The target was the chaperone modulatory protein CbpM from Cereibacter changlensis, or possibly one domain of it. Its binding site was largely helical, with a leucine-rich hydrophobic surface bordered by acidic residues and arginines.

Target sequence: MMDLYSNDHILTLVPGMTPERLFAFLEARLVIPTVEPTASASIQLFTPLDVARLRFLCELVDDLDLDERTLGVVMALLDKLHAARHDLRCLACAIEAEPPDVRTRIGLALTRLKS

Starting minibinder, 75 residues: SNSKEAEKAAERFIDKASKLLGPETAEKFRRAVGRLKDIVKIMGGDDDDDFEEDFRVIVAIIFFIVFAYLEKQNK

Modelled complex:
């Protein structure tokens, strides 16, 4: 089962979403969907993370009436968090590829820094 | 741990917002924090051990949202 959602699914899954609002969010690049080519067109698909972001954006607009620039800063901060998590996972994978003595030294150093 | 620290910070902030801005405004921020927590959970899955950077970013986002809301009220 794929964890990807179409535009029509978004309109059902996200309270307060309209086609016009979704278009505006996409034009502002507040969410970047996966675009999958088909024989005759490209279709936009959204991940569960994209759906959660769209719900968040709708709440910020509906409850707090925040403007597009503010939404952009908020989404940029979330993108920074996502990138930092990715970098940490990549670092962990690189450490796991090292010999055991290197991994042990790194682990001891981290324990000292966290303590 | 770090997710518990972020939750405590959000609750303390919501308590202050309720006293300063009223319970309707506090509930709006509580909903926004809830959606933010949903996003962070999806990003990290169930692995909470490395959330220290998450905590700082989460607090910064909440602070920015409050600031932007208050700035809008001055218009």
């Amino acid at each position: 089962m794929m964890d990807l959602y179409s535009n029509d699914h978004i309109l059902t899954l996200v309270p307060g979403m309209t086609p016009e609002r979704l278009f505006a969010f996409l034009e502002a690049r507040l969410v970047i969907p996966t675009v999958e080519p088909t024989a005759s067109a490209s279709i936009q698909l959204f991940t569960p993370l994209d759906v959660a972001r769209l719900r968040f954006l709708c709440e910020l607009v509906d409850d707090l009436d925040l403007d597009e620039r503010t939404l952009g800063v908020v989404m940029a901060l979330l993108d920074k968090l996502h990138a930092a998590r990715h970098d940490l996972r990549c670092l962990a994978c690189a450490i796991e590829a090292e010999p055991p003595d290197v991994r042990t030294r790194i682990g001891l150093a981290l324990t000292r820094l966290k303590s | 741990s770090n997710s518990k620290e972020a939750e405590k910070a959000a609750e303390r902030f919501i308590d202050k917002a309720s006293k300063l801005l009223g319970p309707e405004t506090a509930e709006k921020f509580r909903r926004a924090v809830g959606r933010l927590k949903d996003i962070v959970k999806i990003m990290g899955g169930d692995d909470d051990d490395d959330f220290e950077e998450d905590f700082r970013v989460i607090v910064a986002i909440i602070f920015f949202i409050v600031f932007a809301y208050l700035e809008k009220q001055n218009k």

All structures and binding changes described here were computed, and none was measured experimentally. Each variant was made from, and compared with, the best design so far, called the parent sequence.

## Variant 1: K28R

K28R, in the binder's second helix, was predicted to diminish binding and was dropped. Both lysine and arginine lay against target D63, and arginine added a hydrogen bond to its backbone, so the contacts did not explain the decline.

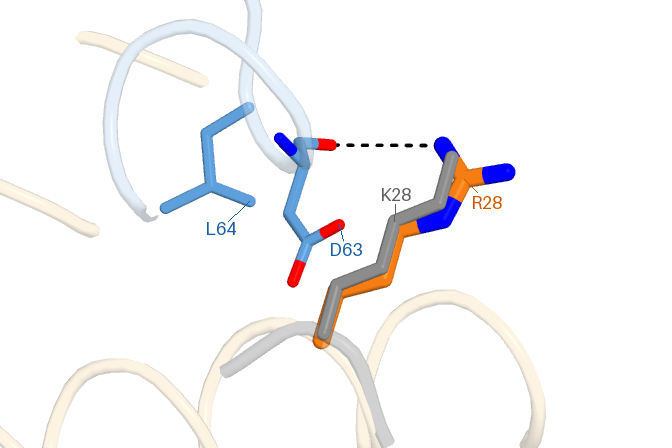
K28R near target D63 and L64, with the old side chain gray, the new one orange and target residues blue. Dashes in these pictures mark polar contacts in a single prediction; the text goes by what most predictions agree on, which may be fewer bonds.

## Variant 2: A32L, R35I, Y69H

Together, A32L, R35I and Y69H made the design less likely to bind, by the model, and were discarded. Binder L32 pressed against target F56, E59 and L60, which alanine had only grazed. Binder I35 still met target F56 and E59, and H69 still met target L64. Elsewhere, binder M43 lost target L78 and binder A68 lost target T70, suggesting that a closer fit in one place cost packing in others.

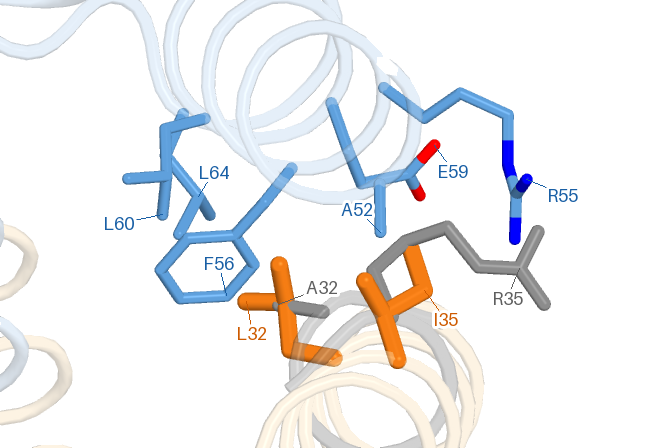
R35I and A32L among target R55, F56, E59 and L60.

## Variant 3: L36R, D47Y, E53R, K72P

L36R, D47Y, E53R and K72P were predicted to diminish binding sharply, so the parent sequence stayed. The model could not place this variant reliably. Previously, binder L36 had rested on target F56 and L78, and binder K72 had formed a salt bridge with target D65, while the other two positions had no stable contact. A charge in a hydrophobic patch and a proline in a helix were both plausible causes.

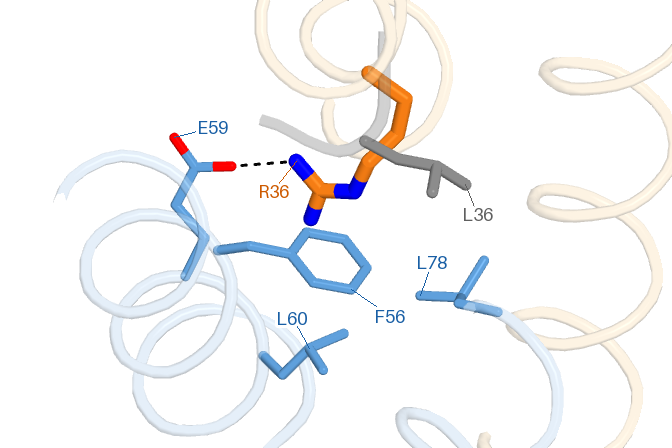
L36R beside target F56, E59, L60 and L78.

## Variant 4: Y69K

By the model, Y69K in the third helix made binding less likely, and it was set aside. Tyrosine had covered target L64, whereas lysine lay against target L66. Binder F29 also lost target L64, and binder M43 and I61 lost hydrophobic contacts. New packing by binder I58 and a salt bridge from binder D50 to target R89 apparently did not compensate.

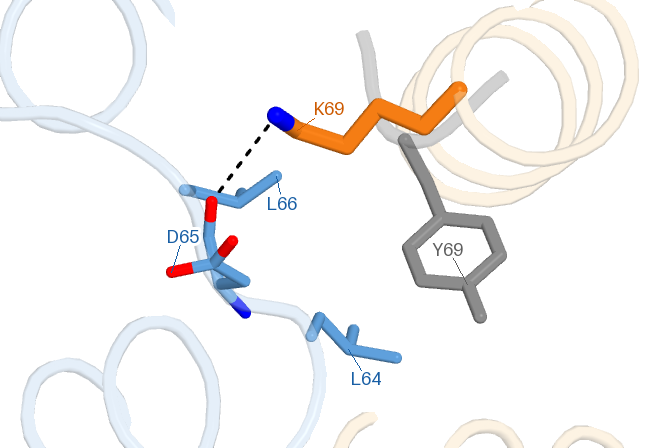
Y69K near target L64, D65 and L66.

## Variant 5: K28R, F51A, D54I, R56M

A variant carrying K28R, F51A, D54I and R56M was far less likely to bind, by the model, and was rejected. In the parent sequence, binder K28 met target D63, binder F51 grazed target R85, and binder R56 had no stable partner. Binder D54 touched target L81 and paired with target R85. With no dependable structure for the new complex, no single mutation could be blamed.

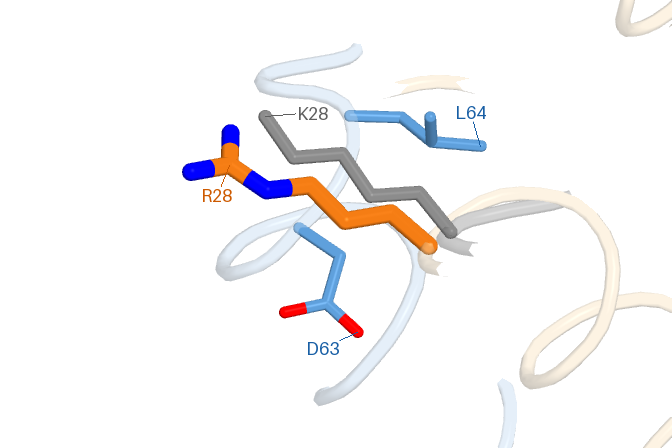
K28R beside target D63 and L64.

## Variant 6: R31H

R31H left predicted binding about the same and was not adopted. Arginine had formed salt bridges with target E59 and D63, while histidine only brushed E59. Those bridges may have contributed little, as often happens when water competes for charged groups.

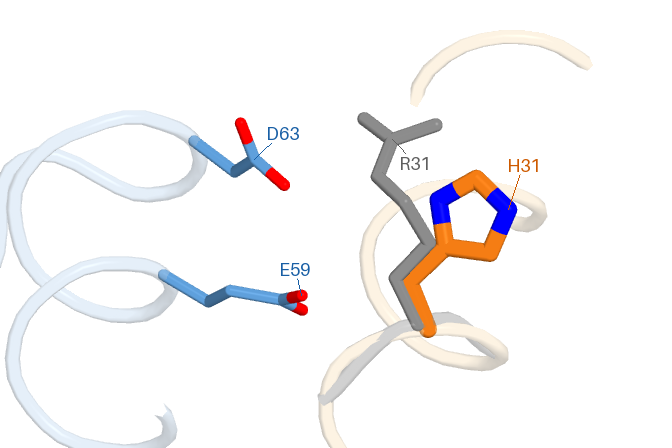
R31H near target E59 and D63.

## Variant 7: F29L

With F29L, the design was about as likely to bind, by the model, and the parent sequence remained. Leucine gave up phenylalanine's contact with target L64, suggesting that this contact was dispensable.

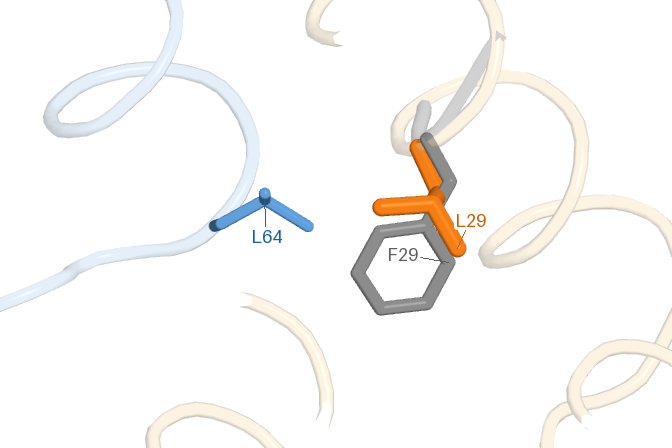
F29L next to target L64.

## Variant 8: Y69W

Y69W made little difference to predicted binding and was not kept. Tryptophan lay on target L64 as tyrosine had, and binder K72 gained contact with target L66. The larger ring seemed to do much the same job.

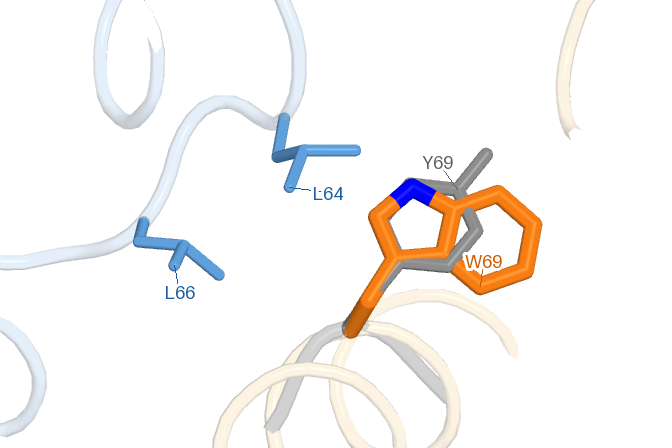
Y69W with target L64 and L66.

## Variant 9: I39Y

I39Y, in the second helix, was predicted to boost binding and entered the parent sequence. Isoleucine had contacted target A52, R53, F56 and L78. Tyrosine gave up F56, kept the others, reached target L49 and M75, and hydrogen-bonded to target R53. The backbone of binder V40 also gained a hydrogen bond to target R85. A large ring with a polar tip probably suited this partly hydrophobic, partly polar surface.

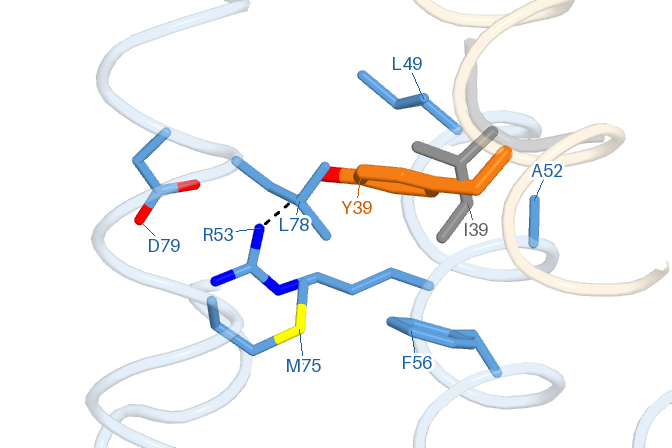
I39Y among target L49, A52, R53, F56, M75 and L78.

## Variant 10: I62L

Predicted binding was essentially unchanged by I62L, which was not retained. Neither side chain at this third-helix position held a stable target contact. Binder V40 lost its new hydrogen bond and binder I65 lost target L60, at no evident cost.

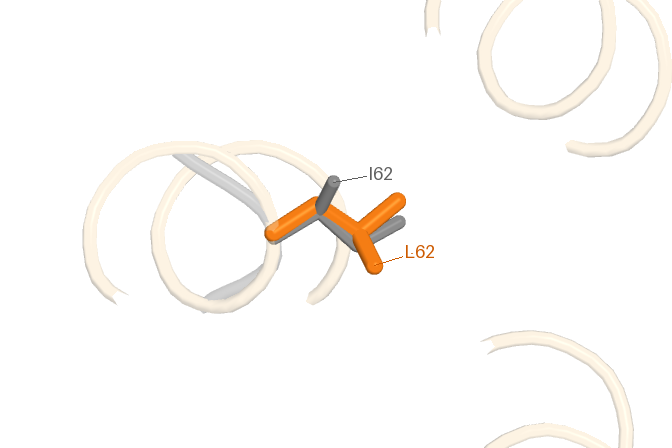
I62L, with no target residue close enough to be drawn.

## Variant 11: L36F, G45P, A68I

The combination of L36F, G45P and A68I was predicted to diminish binding greatly and was discarded. No reliable bound arrangement emerged. Binder L36 had sat against target F56 and L78, and binder A68 against target T70, so larger side chains may have crowded the interface. Binder G45 had no stable target contact, but proline could have distorted its loop.

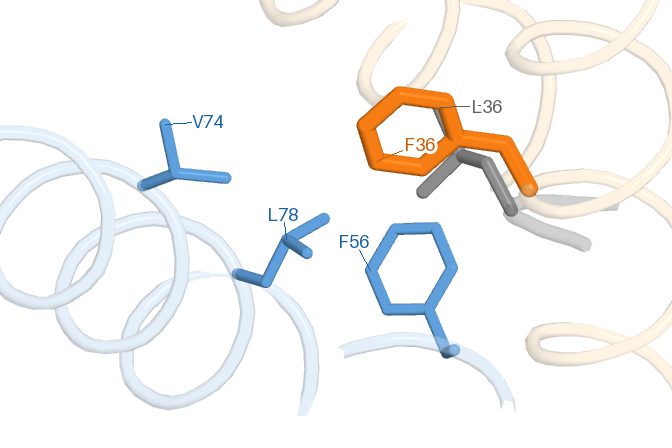
L36F near target F56, V74 and L78.

## Variant 12: R35A, I62L, Y69K

R35A, I62L and Y69K made the design more likely to bind, by the model, and all were carried forward. Binder A35 kept contact with target F56 and E59 while removing a positive charge close to target R55. Binder L62 now reached target F56, L60 and V74, and binder K69 traded tyrosine's contact with target L64 for a hydrogen bond to the backbone of target D65. Surrounding contacts also changed: binder A32 replaced F29 against target L64, and binder L36 lost target L78.

I62L alone had been neutral, and Y69K unfavorable in an earlier parent sequence. Relief of charge repulsion may have let both settle differently, although R35A was never tested alone.

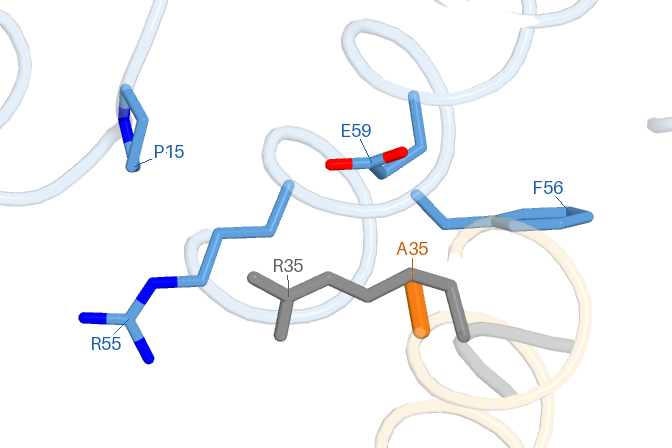
R35A beside target R55, F56 and E59.

## Variant 13: D50N

D50N had no appreciable effect on predicted binding and was left out. Asparagine stayed against target R85 but lost the backbone hydrogen bond to it and the salt bridge with target R89. Either these mattered little, or a new hydrogen bond from binder K69 to the backbone of target L64 offset them.

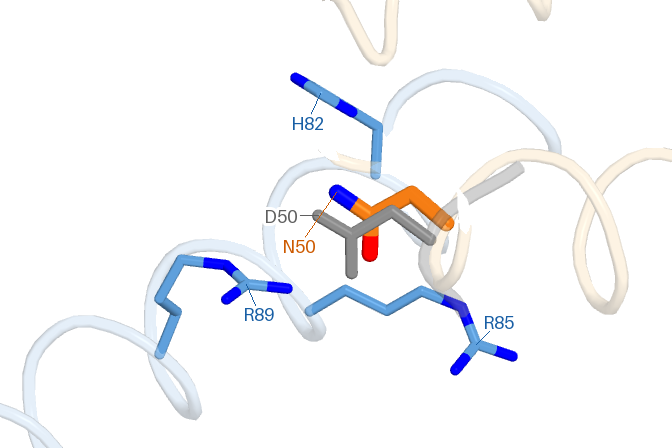
D50N near target H82, R85 and R89.

## Variant 14: M43Q, G44N, D54I, V59A

M43Q, G44N, D54I and V59A were together predicted to boost binding and joined the parent sequence. Binder I54 exchanged aspartate's salt bridge with target R85 for broader packing across target L81, H82 and R85. Binder Q43 kept target H82 but lost target L78, binder N44 grazed H82, and binder position 59 still had no stable contact.

The added hydrophobic contact was a plausible contributor, though it was not isolated. D54I had also appeared in variant 5, a reminder that a group's outcome need not apply to each member.

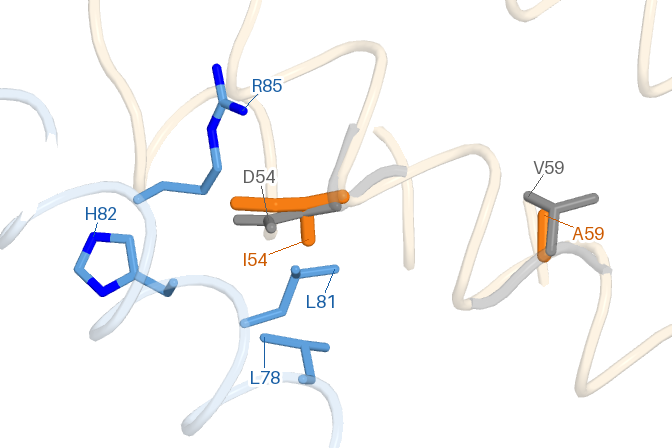
D54I and V59A with target L78, L81, H82 and R85.

## Variant 15: K28R

In this parent sequence, K28R left the design about as likely to bind, by the model, and was not adopted. Arginine simply preserved lysine's contact with target D63. It thus offered no advantage in either background where it was tried alone.

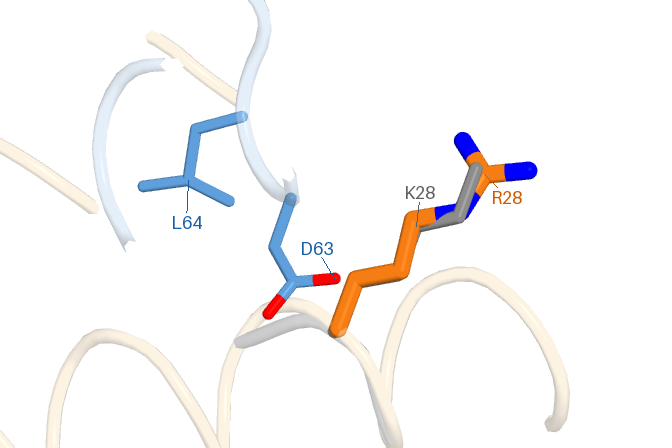
K28R next to target D63 and L64.

## Variant 16: Q43L, I61T, L62A

Q43L, I61T and L62A were predicted to diminish binding, and the parent sequence stood. Binder A62 lost leucine's contacts with target F56, L60, L64 and V74. Binder L43 added target L49, while binder position 61 remained only loosely engaged. The binder shifted, and its I54 lost target L81. Removing the leucine at position 62 was the likeliest cause, though the other mutations may have contributed.

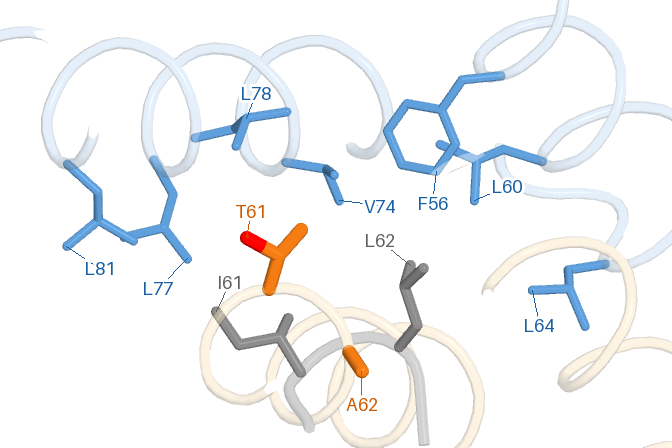
L62A and I61T near target F56, L60, L64, V74 and L77.

## Variant 17: K8A

K8A was neutral for predicted binding and was not kept. This fitted its location in the binder's first helix, where neither lysine nor alanine engaged the target consistently.

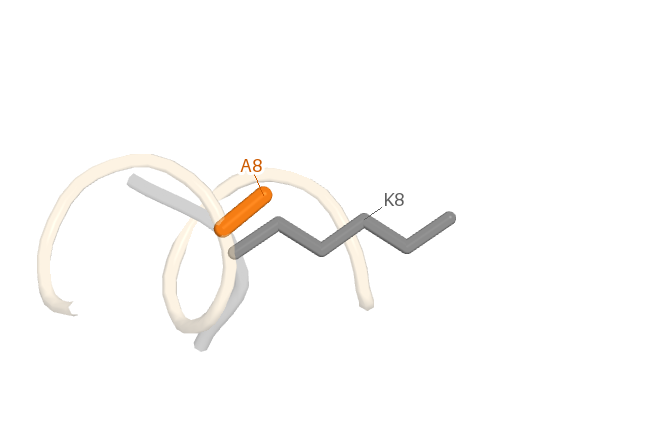
K8A, with no target residue near enough to be drawn.

## The final design

The best design was variant 14, which carried R35A, I39Y, M43Q, G44N, D54I, V59A, I62L and Y69K. By the model, it was far more likely to bind than the starting design, and its interface was predicted with confidence.

Final sequence: SNSKEAEKAAERFIDKASKLLGPETAEKFRRAVGALKDYVKIQNGDDDDDFEEIFRVIAAILFFIVFAKLEKQNK

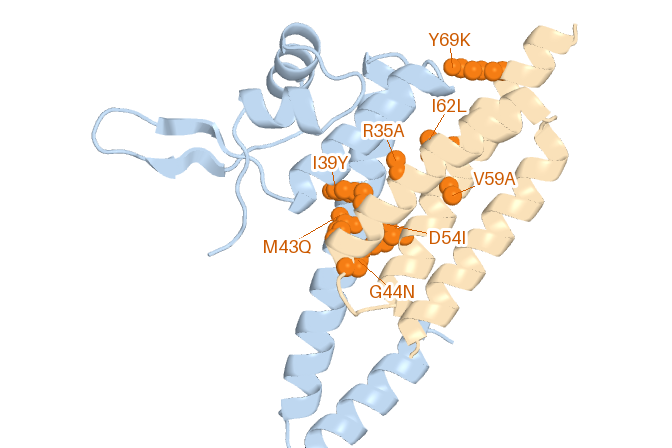
The whole final complex, with the target pale blue, the binder pale orange and side chains that differ from the start as orange spheres.

The predictions favored hydrophobic side chains along the binder's second and third helices. The clearest case was tyrosine at position 39, which covered target L49, A52 and L78 and hydrogen-bonded to target R53. Evidence from combined mutations supported leucine at binder position 62 against target F56, L60, L64 and V74, and isoleucine at 54 against target L81, H82 and R85. It also supported a small, uncharged residue at binder position 35, near target R55. Lysine at binder position 69 hydrogen-bonded to the backbone of target L64 and D65, but was favored only alongside other mutations.

The salt bridges of binder R31 and D50 appeared dispensable. The predictions argued against replacing binder L36 with a charged or bulkier residue, shrinking binder L62, or introducing proline at binder positions 45 or 72, although each of these warnings came from variants with several mutations.